The target is a blue (type 1) copper domain-containing protein from Cyanobacterium.

Target sequence, possibly a single domain: MVRAKTIVKSLLAVVALTGLAACQTELEVPNDAVSGDGTVDENVMLNTQPTISVAMNAEGREFSLDGDEEANPTLSVPQGSMVEVTFCSTGGTHDWVVDELNVATEQVSDGDECSTVQFTADQVGEFEYYCSVGNHREEGMVGVLIVE

Starting nanobody, numbered sequentially along the chain: QVQLQESGGGLVQPGGSLRLSCAASGFTFSGYTMGWFRQAPGKEREFVAASNWFESRKNYADSVKGRFTISTDNAKNTVYLQMNSLNSGDTAVYYCAANNNYYYTQPDESKYAYWGQGTQVTVSS

The predicted pose of the binder on its target:
Amino acid sequence: MVRAKTIVKSLLAVVALTGLAACQTELEVPNDAVSGDGTVDENVMLNTQPTISVAMNAEGREFSLDGDEEANPTLSVPQGSMVEVTFCSTGGTHDWVVDELNVATEQVSDGDECSTVQFTADQVGEFEYYCSVGNHREEGMVGVLIVE
Amino acid sequence: QVQLQESGGGLVQPGGSLRLSCAASGFTFSGYTMGWFRQAPGKEREFVAASNWFESRKNYADSVKGRFTISTDNAKNTVYLQMNSLNSGDTAVYYCAANNNYYYTQPDESKYAYWGQGTQVTVSS
Repeated sequence: MVRAKTIVKSLLAVVALTGLAACQTELEVPNDAVSGDGTVDENVMLNTQPTISVAMNAEGREFSLDGDEEANPTLSVPQGSMVEVTFCSTGGTHDWVVDELNVATEQVSDGDECSTVQFTADQVGEFEYYCSVGNHREEGMVGVLIVE
Repeated sequence: QVQLQESGGGLVQPGGSLRLSCAASGFTFSGYTMGWFRQAPGKEREFVAASNWFESRKNYADSVKGRFTISTDNAKNTVYLQMNSLNSGDTAVYYCAANNNYYYTQPDESKYAYWGQGTQVTVSS
């Protein structure tokens, strides 16, 4: 016996955005943020802080940015950025860890689903990122994250 | 609705200069890598230059290195391509592109998700 799946509709949704109340044409959400239900469309955001998406890979004892051969690159992000790191292994088992920011990915192996972490870069400074697996940190699997 | 719009193309004599601009609407570029590509008639589109938004990583095609400069203007949400010492080999339609992988400045155009419609640059005596 097969049972139909019931889909529950939202009863009322109001999207309000026209080109609009802020001091300039761009002062509100982009002019089309208001949907027909009179609420602000959740898919349209006012963004006053940069969002930085970083794709990191690891193999052997080296981190690399996706598409780049530089080993253990220095990363520089603006203070206040929302940073998202997507971390994958292209060989071996690794993680991506920054102690001072309380950020750690899952450990990932080659062929595993990547691990994604997010943090806000609130603290100005230079921080070490490293792999915590085995002795990889001691073997030089480290890099620098600059928040400026 | 993301839109990229190039401007600043035109006719220029050999040895001359142009500056291309690319403005975005529908999102803020500040988390993106911006790229410039070009296509001459009958040829494949080729990489010209890329920079992440805060200019900590840049890449240039060998054929333009030293002559072209990519830069960004955060206040205007605009990326520029300054083209100096132009020659006939620079004649093409120039495209602005964006990639949400902030550090990806390499030539693989399949990594760039957003594209403008292009602006024509013609170098002719």

All structures and outcomes here come from a prediction model, not from measurement, and real binding may differ.

The first variant changes binder N to T at position 101, in CDR3. Basically, this pushes predicted binding sharply downward. N101 only grazes target S53, A55 and D66, yet with T the model cannot place the binder reliably. Such light contacts do not explain the loss.

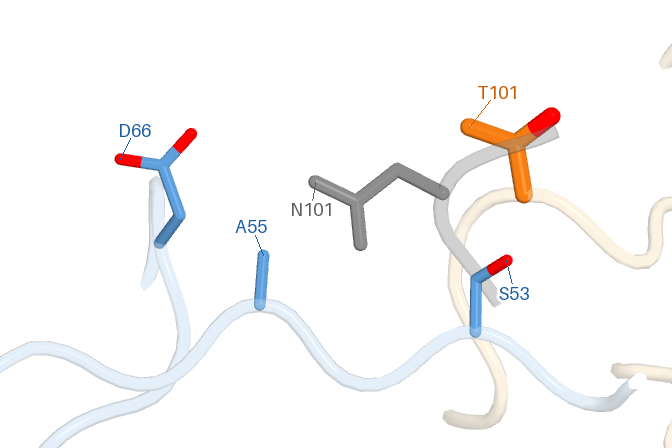
N to T at position 101 beside target S53, A55 and D66, with the old side chain gray, the new one orange and target residues blue. Throughout, dashed lines are the polar contacts of just the one model drawn; the text counts only contacts that most of the models share.

Entry — N to S at position 101, binder against the target: a large predicted regression from the incumbent. Again no dependable complex emerges. S lacks the branching of T, so branching alone is unlikely to be the problem; both may be too short here.

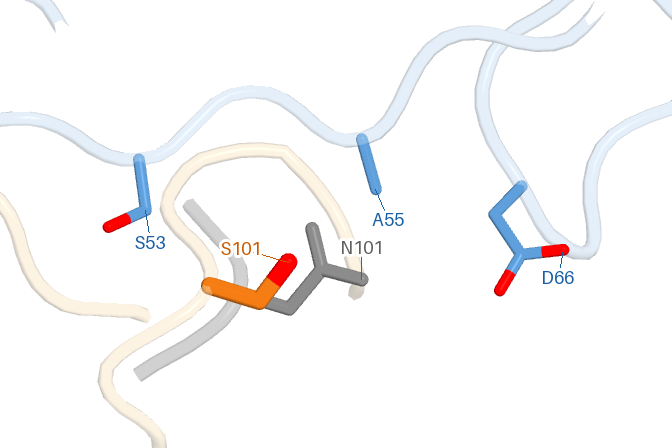
N to S at position 101, with target S53, A55 and D66.

Against the target, the form with Q to T at CDR3 position 106 is predicted to perform far worse than the incumbent. Q106 rests against target loop residue G67, while T leaves the placement uncertain. The shorter side chain may fail to reach that loop.

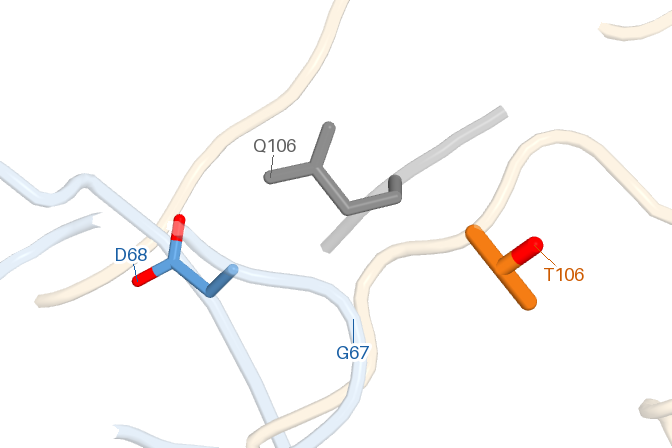
Q to T at position 106, with target G67 and D68.

Following Y to R at CDR3 position 103, the modelled complex is much less stable. Y103 lies against target V54, L65 and L75 and hydrogen-bonds to the S76 backbone. R gives no trustworthy arrangement, plausibly because it brings charge into a hydrophobic patch.

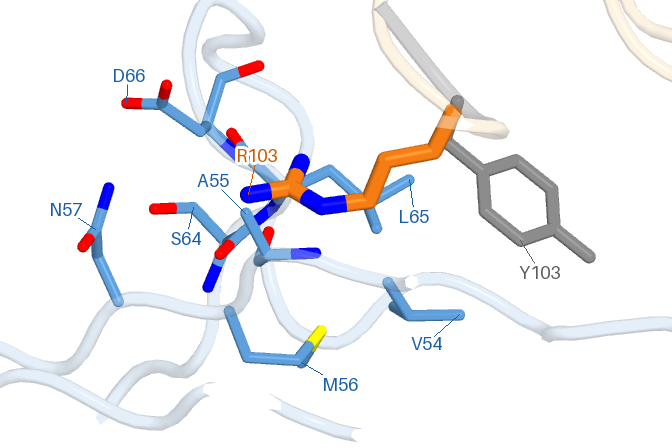
Y to R at position 103, laid onto the earlier design's pose, with target V54, A55, M56, N57, S64, L65 and D66.

Basically, N to R at CDR3 position 100 pushes predicted binding downward. N100 just brushes target S53, and with R the binding geometry is unresolved. A long, charged side chain might disturb the loop, but the contacts do not establish this.

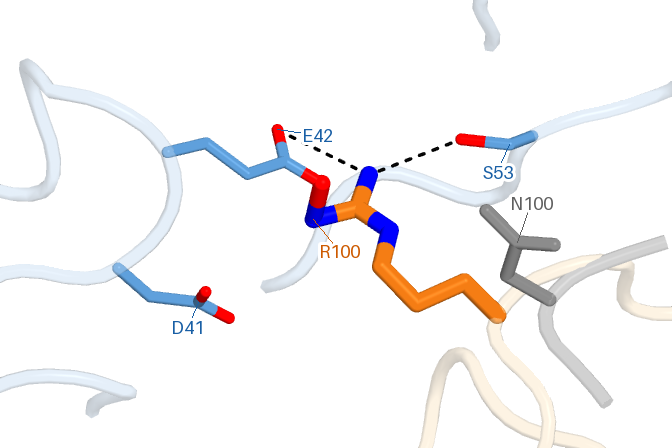
N to R at position 100, with target D41, E42 and S53.

Entry — S to G at CDR1 position 30: a predicted improvement on the incumbent. Both residues make only glancing contact with target P50 and I52, so the contacts offer no explanation, though greater backbone freedom is a possibility. G30 is carried forward.

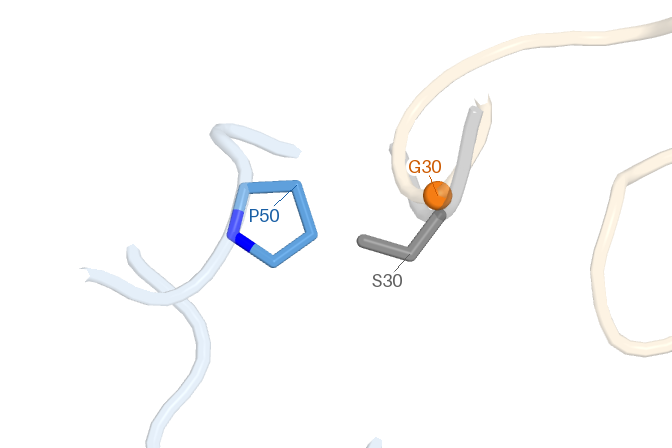
S to G at position 30, with target P50.

Against the target, the form with G to F at CDR1 position 31 is expected to perform far worse than the incumbent. G31 skims target P50, T51 and I52, whereas F yields no reliable complex. There may be no room for a ring so near the strand.

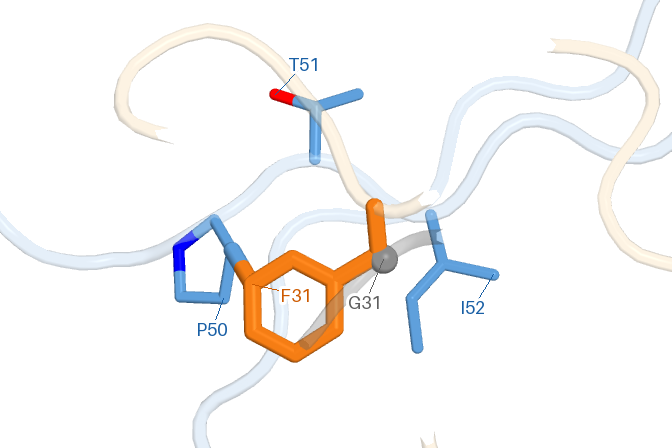
G to F at position 31, with target P50, T51 and I52.

Following Y to Q at position 102 and Y to R at position 104, both in CDR3, the modelled complex is much less stable. Y102 leans on target I52 and forms a backbone-to-backbone hydrogen bond with S53, while Y104 covers G67. The variant cannot be positioned with confidence. Losing aromatic surface may be responsible, but neither substitution can be blamed individually.

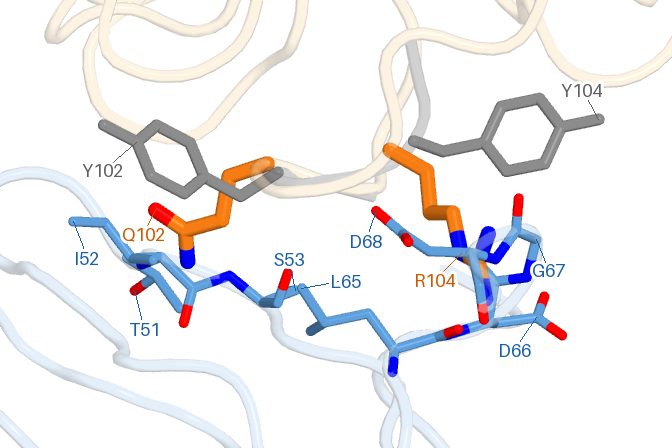
Y to Q at position 102 and Y to R at position 104, laid onto the earlier design's pose, with target T51, I52, S53, L65, D66, G67 and D68.

Basically, R to Y at CDR2 position 57 pushes predicted binding downward. R57 forms salt bridges with target D68 and E70. Y hydrogen-bonds to both and lies against L65 and D68, while binder Y104 loses its contact with G67. Neutral hydrogen bonds seem a poor replacement for positive charge at this acidic loop.

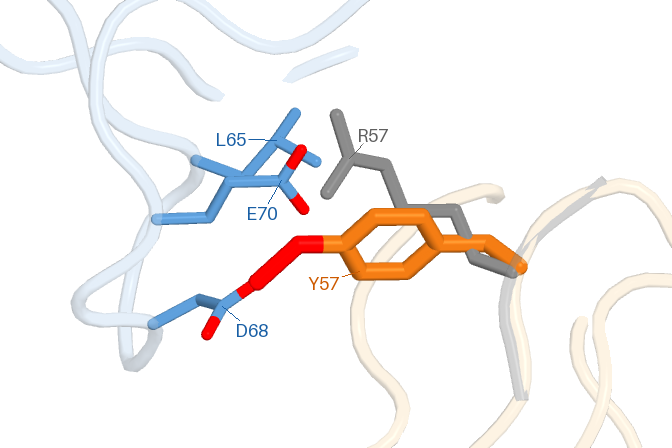
R to Y at position 57, the old binder laid onto the new pose, with target L65, D68 and E70.

Entry — N to Y at position 101 with Y to F at position 103: a predicted improvement on the incumbent. Y101 settles against target S53, V54 and A55, where N made only faint contacts. F103 gives up the hydrogen bond to S76 but nestles against V54, L65, L75, S76 and V77. Binder Y104 loses contact with G67. Broader packing probably outweighs these losses, though neither substitution can be credited alone. Both are kept.

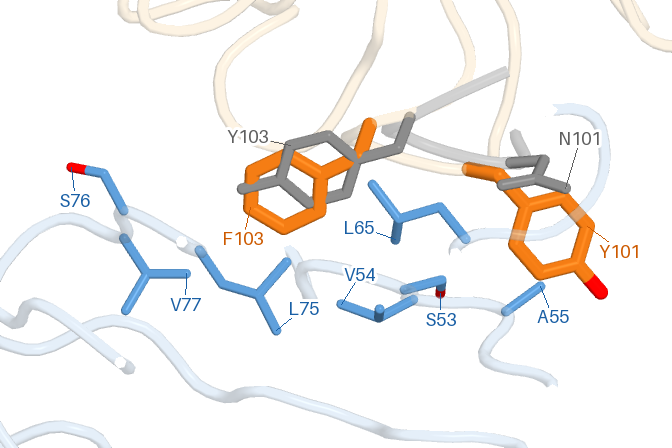
N to Y at position 101 and Y to F at position 103, with target S53, V54, A55, L65, L75, S76 and V77.

Against the target, the form with N to T at position 100 is predicted to perform on a par with the incumbent. T brushes target S53 just as N does, suggesting that this position accepts a small polar residue more readily than R. N100 stays.

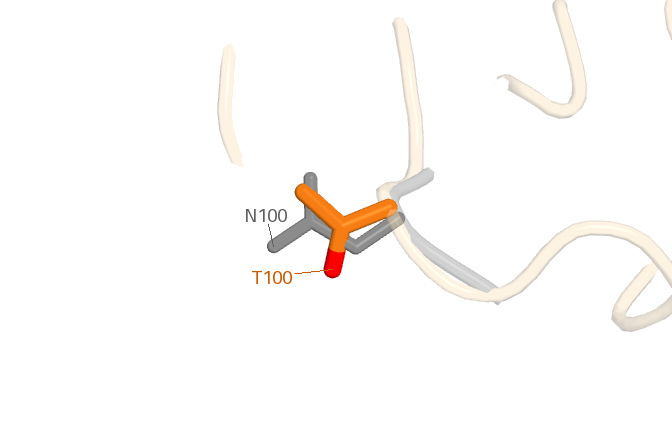
N to T at position 100, with no target residue close enough to be drawn.

Following K to R at CDR3 position 111, the modelled complex is more stable. The salt bridge with target D66 persists, and the binder shifts on the target. The broader charged group of R may engage the carboxylate better, although the shift could also contribute. R111 joins the incumbent.

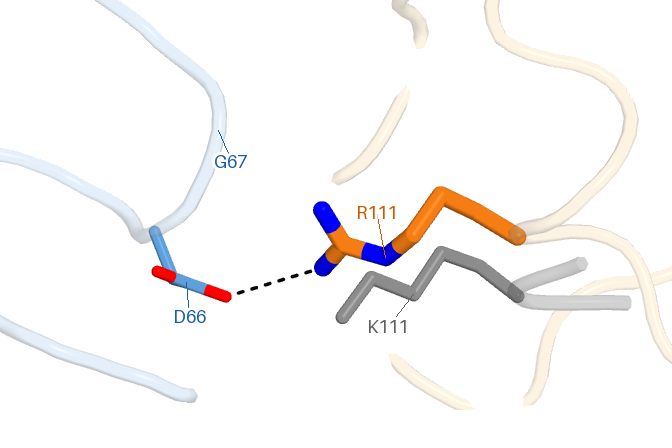
K to R at position 111, with target D66 and G67.

Basically, F to H at position 103 pushes predicted binding sharply downward. F fits against target V54, L65 and L75 through V77, but H leaves no credible docking. A ring alone is apparently insufficient: this patch seems to prefer one that is larger and more hydrophobic.

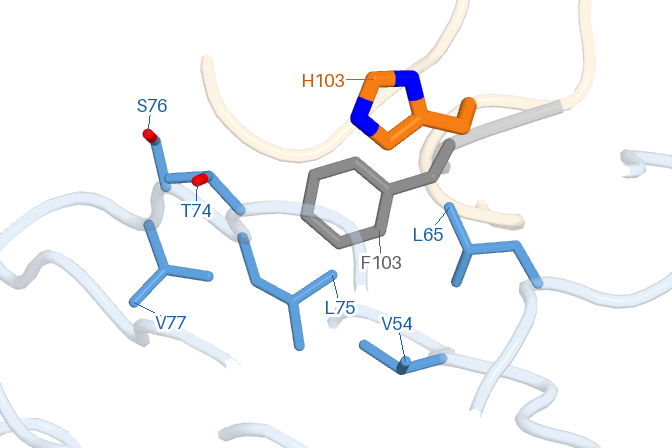
F to H at position 103, with target V54, L65, T74, L75, S76 and V77.

Entry — G to A at position 30 with R to Y at position 57: a large predicted regression from the incumbent. Position 30 still only grazes target P50. Y57 keeps the contact with L65 but trades the salt bridges to D68 and E70 for a hydrogen bond to D68, and the binder moves. This fits the earlier result for Y57, though A30 may share responsibility.

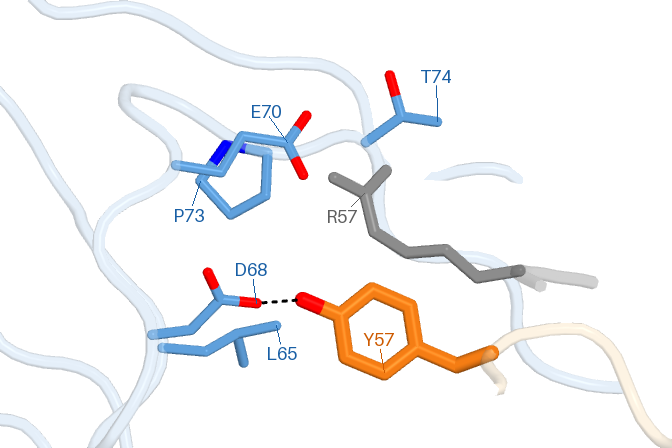
R to Y at position 57, with target L65, D68, E70, P73 and T74.

Against the target, the form with Y to V at position 101 and F to M at position 103 is expected to perform far worse than the incumbent. Without the rings that cover target S53 through A55 and the L65/L75 patch, the model finds no convincing complex. Hydrophobicity without aromatic shape may be inadequate, but the two effects cannot be separated.

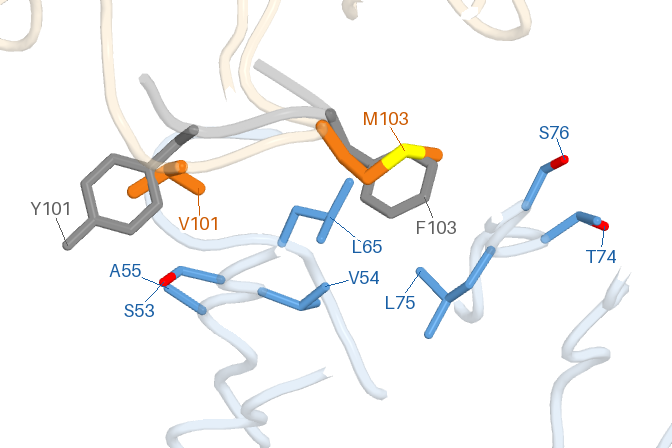
Y to V at position 101 and F to M at position 103, with target S53, V54, A55, L65, T74, L75 and S76.

The best design overall carries S to G at position 30, N to Y at 101, Y to F at 103 and K to R at 111. It is predicted to bind far better than the starting nanobody, with a confidently modelled interface.

Final sequence: QVQLQESGGGLVQPGGSLRLSCAASGFTFGGYTMGWFRQAPGKEREFVAASNWFESRKNYADSVKGRFTISTDNAKNTVYLQMNSLNSGDTAVYYCAANNYYFYTQPDESRYAYWGQGTQVTVSS

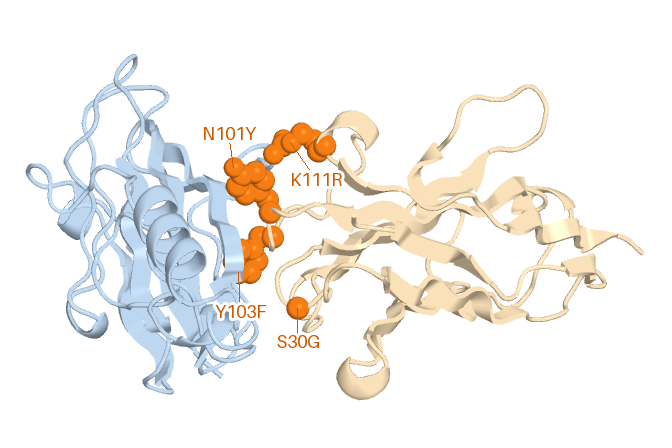
The final complex, with the target pale blue, the binder pale orange and side chains that differ from the start as orange spheres.

For this target, the predictions favor an aromatic CDR3 stretch laid along its strands: binder Y101 over target S53 through A55, Y102 against I52 with a backbone hydrogen bond to S53, and F103 on the hydrophobic patch around V54, L65, L75 and V77. They also favor positive charge at the acidic loop, with binder R57 pairing with target D68 and E70, and R111 with D66. Binder Q106, which ends up hydrogen-bonded to target D68, and F54, which rests on target P78 and was never varied, complete the interface. Glycine is preferred at binder positions 30 and 31.

The predictions argue against short side chains at binder positions 101 and 106, R or H at 103, R at 100, a bulky ring at 31, neutral Y at 57, and replacing the rings at 102 and 104 together with polar or charged residues.